Client: The target is a DUF2535 domain-containing protein from Bacillaceae, with this sequence: MLFKSLEFKNAVGQKVKVIEIPVLEEDSPNFFMIQFRLKTFISAVHKDTSRRSVYSFREYLKRVLKWKDYEHLFNVVELKNNA

The starting minibinder is: SNIIKLIKILHTSDDEETIKEATELLTKADKKEAIKVLKSAIKRAKSPDNKEIFILALEVLEDSDD

Predicted complex (target, then binder):
């Protein structure tokens, strides 16, 4: 499974990093859902004025989806990328 | 149009089948019509949370332009 990260400054100018972002193709069955949740997560990170500098999108998805095996979302993309 | 309903389902649901069905319906929707509907919903939104959700959904659609 391919992951990427994103660095930016939050609302108060603190440097923050979002890690473990899955790389998805636009025709992935979960593309809209993952991208939409990513944008909502980035918005929340931008507003967070705590001292935290690193945020995991994978951990966020695990908490909000509450699926027994949320990694099922990434297996479809991983199979496509390994072909 | 059910586009606004589908976006709210994607935001609030944690049920895999519900999310999959909403995603499929959004994928089949006319993208230009969805963008138009979202822009109108953003102007009319009374909840700041709903307004932000619709803005973020609009960005996903515009970023996926082929």
């Amino acid at each position: 499974m391919l992951f990427k990260s994103l660095e930016f400054k939050n609302a108060v100018g603190q440097k923050v990093k979002v890690i473990e972002i899955p790389v998805l193709e636009e025709d992935s069955p979960n593309f809209f859902m993952i991208q939409f949740r990513l944008k909502t997560f980035i918005s929340a990170v931008h507003k967070d004025t705590s001292r935290r500098s690193v945020y995991s999108f994978r951990e966020y998805l695990k908490r909000v989806l509450k699926w027994k095996d949320y990694e099922h979302l990434f297996n479809v993309v991983e199979l496509k990328n390994n072909a | 149009s059910n586009i606004i309903k589908l976006i709210k389902i994607l935001h609030t649901s944690d049920d895999e089948e519900t999310i999959k069905e909403a995603t499929e319906l959004l994928t089949k929707a006319d993208k230009k019509e969805a963008i138009k509907v979202l822009k109108s919903a953003i102007k009319r939104a009374k909840s700041p949370d709903n307004k932000e959700i619709f803005i973020l959904a609009l960005e996903v659609l515009e970023d996926s332009d082929d």

Consultant: All structures and binding outcomes here are computational predictions, and none has been measured.

Client: What does V60D+S64R+D66R do to the binder?

Consultant: It is predicted to bind far more weakly than the start. In helix 4, binder V60 nestles among target F32, Q35, F36 and K39, while S64 grazes the target and D66 has no steady partner. The variant has no reliable pose, but burying a charge beside those aromatic rings is a plausible cost.

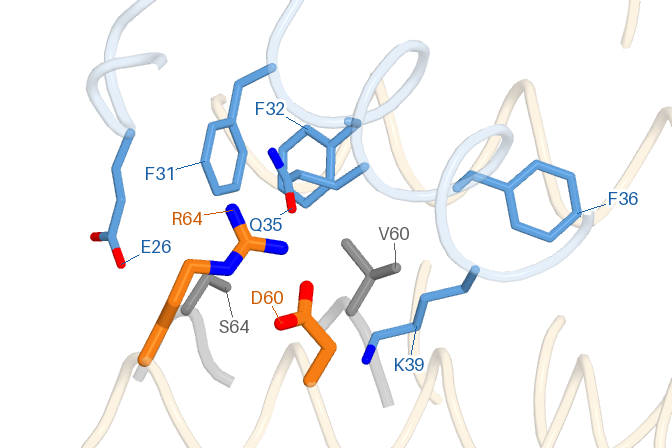
V60D and S64R are overlaid on the earlier pose near target F31, F32 and F36, with old side chains gray, new ones orange and target residues blue. These views use one predicted model apiece and draw its polar contacts as dashes; the text goes by what most predictions agree on, which may be fewer bonds.

Client: And I7M+L10F+D66S?

Consultant: This variant is predicted to bind more weakly, so the start remains the running best. In helix 1, binder I7 rests on target F36, and L10 on target F32, M33 and F36. Longer or bulkier replacements may fit poorly, though their placement is uncertain.

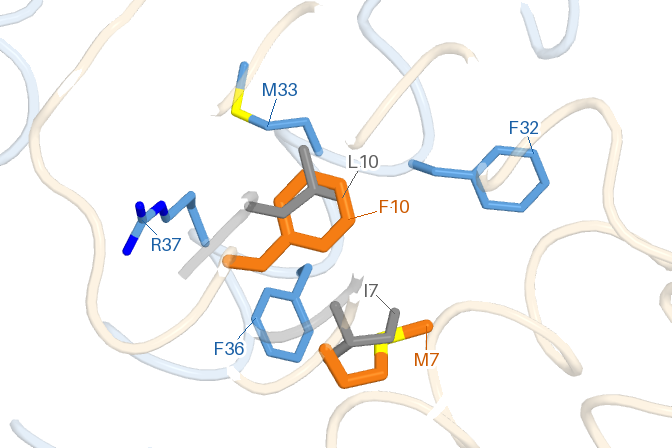
L10F and I7M are shown with target F32, M33, F36 and R37.

Client: How about D15E+D63L+S64Q?

Consultant: It is predicted to bind more tightly and becomes the running best. Binder Q64 settles against target F31, which serine only grazed. L63 gives up a salt bridge to target K39 for glancing contacts. In the binder's loop, E15 brushes target W67, and neighboring D14 gains a salt bridge to target K66. No single substitution can take the credit.

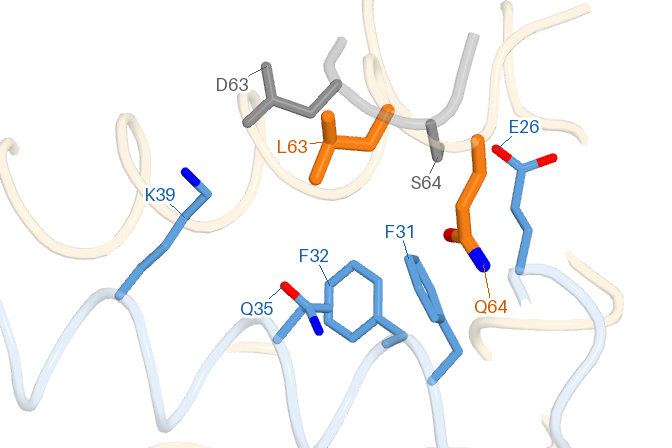
S64Q and D63L appear with target E26, F31, Q35 and K39.

Client: What happens with Q64I on top of that?

Consultant: Tighter binding is predicted, and I64 is carried forward in the running best. Both side chains lie against target F31 from the end of helix 4, but nonpolar isoleucine probably suits the ring better than a polar amide. The gain comes despite binder E16 now sitting near the like-charged target D69.

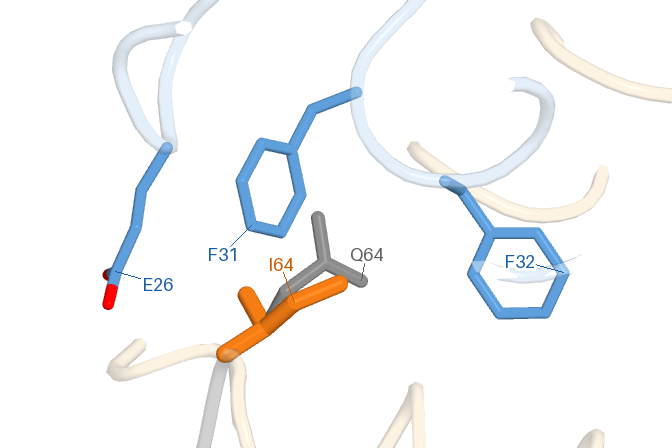
Q64I is shown beside target E26, F31 and F32.

Client: What about K20N+I53L+V60T?

Consultant: That variant is predicted to bind far more weakly, with no dependable pose. It removes the charge that pairs binder K20 with target D69, reshapes I53 against target F36, and puts a hydroxyl into V60's largely nonpolar site. Any of these could contribute.

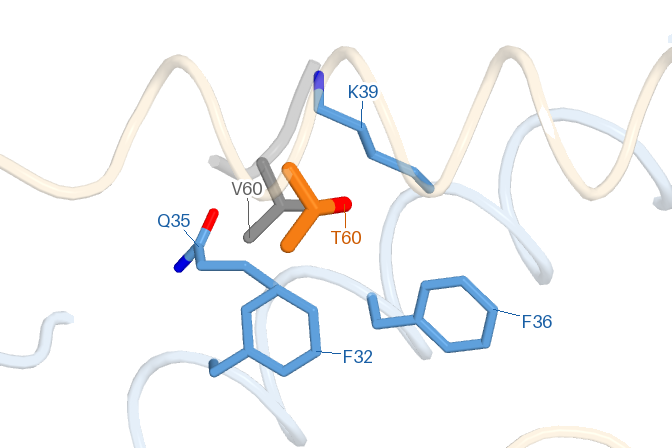
V60T is shown among target F32, Q35, F36 and K39.

Client: And E16Q+L26I+E59Y?

Consultant: Predicted binding is much weaker. In the running best, binder E16 meets target W67, L26 meets target F32, and E59 forms a salt bridge with target K39. Tyrosine cannot keep that charge pair, which may matter, but the variant cannot be placed with confidence.

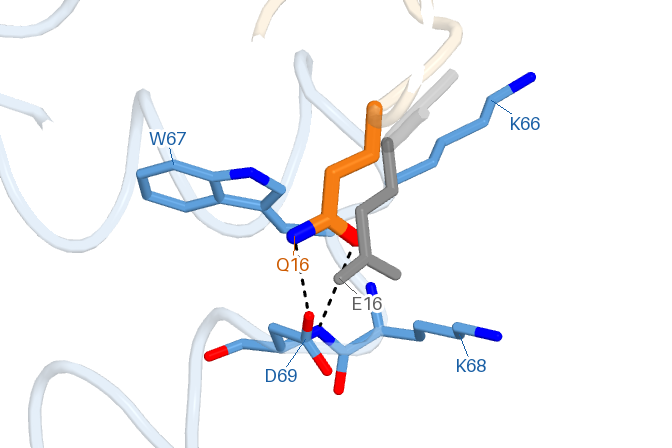
E16Q appears with target K66, W67, K68 and D69.

Client: How does A57V+V60Y+D65F fare?

Consultant: It is expected to bind far more weakly. Binder A57 and V60 both sit against target F36, so larger side chains may crowd the ring. D65 makes a backbone hydrogen bond to target E26, despite their like charges. The new contacts remain unresolved.

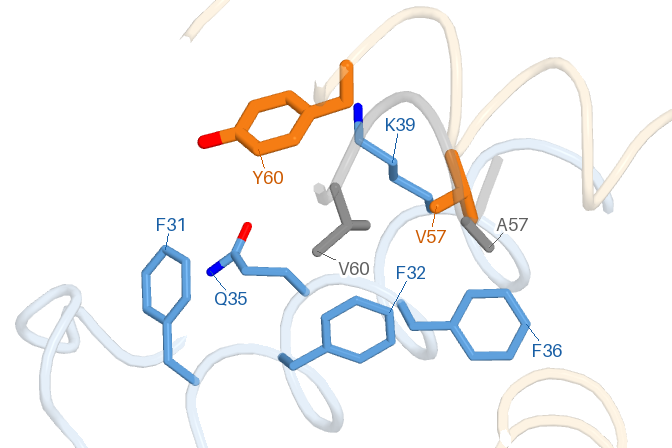
V60Y and A57V are overlaid on the earlier pose near target F32, Q35, F36 and K39.

Client: What of L10I+E16D+I64E?

Consultant: Much weaker binding is predicted, without a trustworthy pose. Binder position 64 now offers target F31 a charge in place of a hydrocarbon. Position 10 branches closer to the backbone beside target F32 and F36, and position 16 has less reach toward target W67. Their effects cannot be separated.

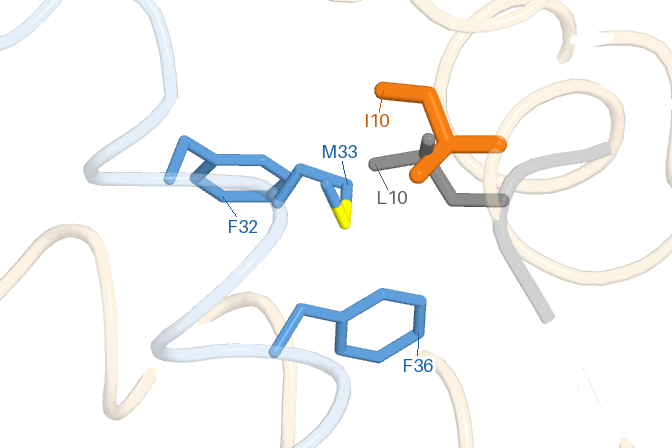
L10I is shown with target F32, M33 and F36.

Client: What does T23I do alone?

Consultant: It is predicted to bind far more weakly. Binder T23, in helix 2, lies against target M33, and no reliable arrangement emerges with isoleucine. With the surrounding residues unchanged, the larger side chain may not fit this pose.

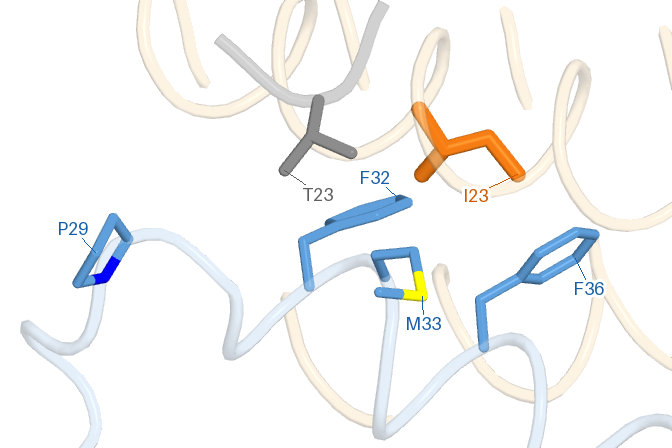
T23I is overlaid on the earlier pose near target P29, F32, M33 and F36.

Client: And I7T+L10Y+E59D?

Consultant: Binding is again predicted to be far weaker. Binder I7 and L10 both cover target F32 and F36 in the running best. Threonine offers less nonpolar surface, tyrosine needs more room, and the shorter aspartate may struggle to reach target K39. These are inferences, as the variant's pose is uncertain.

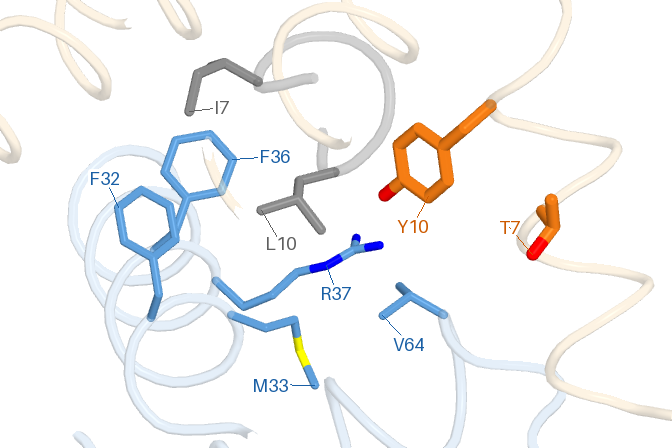
L10Y and I7T are overlaid on the earlier pose near target F32, M33, F36 and R37.

Client: How about E16I?

Consultant: This one is predicted to bind more weakly. Binder E16 leans on target W67, whereas isoleucine leans on target D69. The like-charge pairing disappears, but so do binder D14's salt bridge to target K66 and T23's contact with target M33. A new backbone hydrogen bond from binder H11 to target R37 apparently does not compensate.

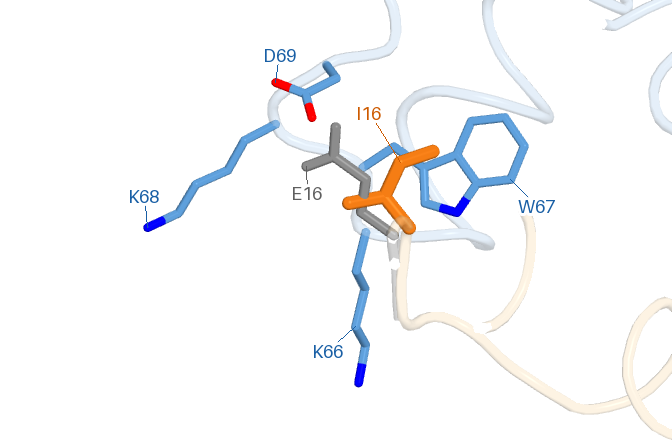
E16I is shown beside target K66, W67, K68 and D69.

Client: What comes of V37A+A57G+I64M?

Consultant: The prediction is much weaker binding, with no settled pose. Glycine removes the methyl group that binder A57 presents to target F36 and may loosen helix 4. Methionine brings a more flexible chain to target F31. Binder V37, in helix 3, has no steady target contact, so any effect there is probably indirect.

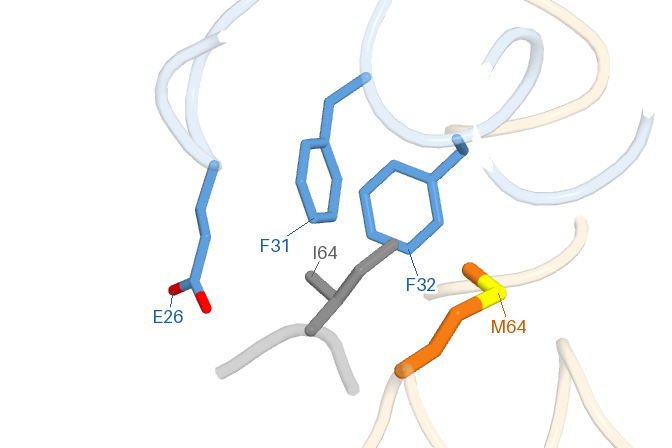
I64M appears with target E26, F31 and F32.

Client: And E15S+T23M+V60M?

Consultant: It is predicted to bind far more weakly. Binder E15 only skims target K66 and W67, but T23 meets target M33 and V60 fits against target F32 and F36. The methionines cannot be reliably placed and may be too long. Every replacement of V60 so far accompanies a large predicted loss, though always alongside other substitutions.

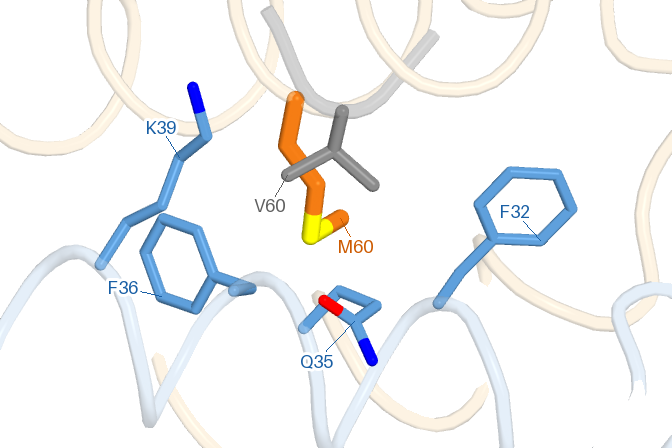
V60M is shown among target F32, Q35, F36 and K39.

Client: What about L10W+S13E+L26I?

Consultant: Far weaker binding is expected. Binder L10 and L26 both touch target F32, and loop residue S13 makes a backbone hydrogen bond to target R37. Tryptophan may overcrowd the aromatic patch, but there is no dependable pose to confirm it.

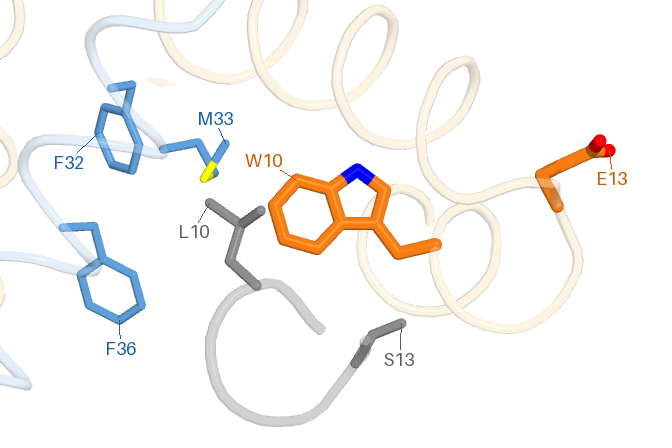
L10W and S13E are overlaid on the earlier pose near target F32, M33 and F36.

Client: How does E16Q do by itself?

Consultant: It is predicted to bind more weakly. Glutamine keeps the contact with target W67 and removes the like charge near target D69, so the contacts do not explain the loss. As with E16I, neutralizing this binder position brings no benefit.

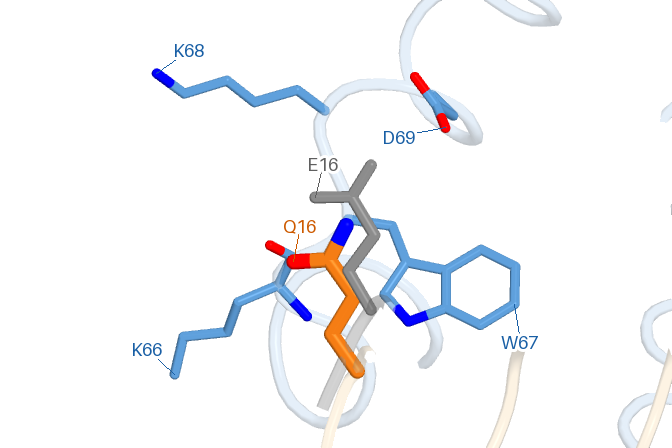
E16Q is shown beside target K66, W67, K68 and D69.

Client: And T23I+T27V+L63D?

Consultant: This variant is predicted to bind more tightly and becomes the running best. The pose shifts: binder position 23 moves from target M33 to F32 and F36, and V27 rests on target F32, which threonine only brushed. The restored D63 has no steady contact. Binder E17 gains a salt bridge to target R37, and K20 reaches target F36, though it nears R37's like charge. Meanwhile, binder I7 leaves both rings and L10 leaves target F32.

T23I alone is strongly unfavorable, so its effect depends on its companions. Perhaps I23 and V27 together give helix 2 a nonpolar face that takes over from helix 1.

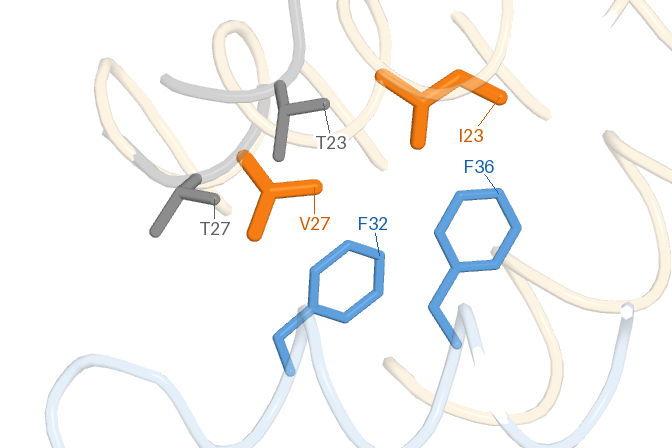
T23I and T27V are shown with target F32 and F36, with the old binder overlaid on the new pose.

Client: Which design is best overall?

Consultant: That one, which carries D15E+T23I+T27V+S64I and is predicted to bind far more tightly than the start: SNIIKLIKILHTSDEEETIKEAIELLVKADKKEAIKVLKSAIKRAKSPDNKEIFILALEVLEDIDD

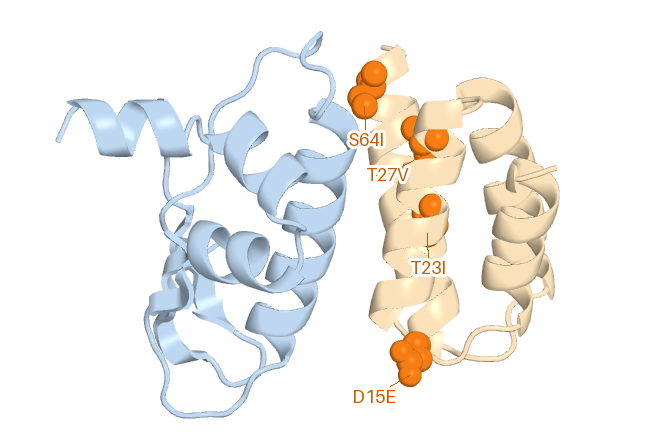
The final complex has the target pale blue and the binder pale orange, with orange spheres for side chains that differ from the start.

Client: So what does this target want from a binder?

Consultant: The predictions favor aliphatic side chains covering target F31, F32 and F36. Binder I23 and V27 supply them from helix 2, and I53, A57, V60, L61 and I64 from helix 4, with L56 against target K39 and T40. Isoleucine over glutamine at binder position 64 is the only gain isolated to one substitution. Around this patch, acidic side chains meet positive charges: binder E17 and E24 pair with target R37, E52 with target K47, and E59 with target K39.

The predictions disfavor polar or bulky replacements for binder V60, resizing A57, putting a charge at 64 and replacing E59, although that evidence comes from combined substitutions. In the earlier pose, they also favor keeping binder L10 and E16. Neighboring positions such as 23 and 27 are best judged together, because a side chain that is costly alone can belong to a better predicted interface once the pose shifts.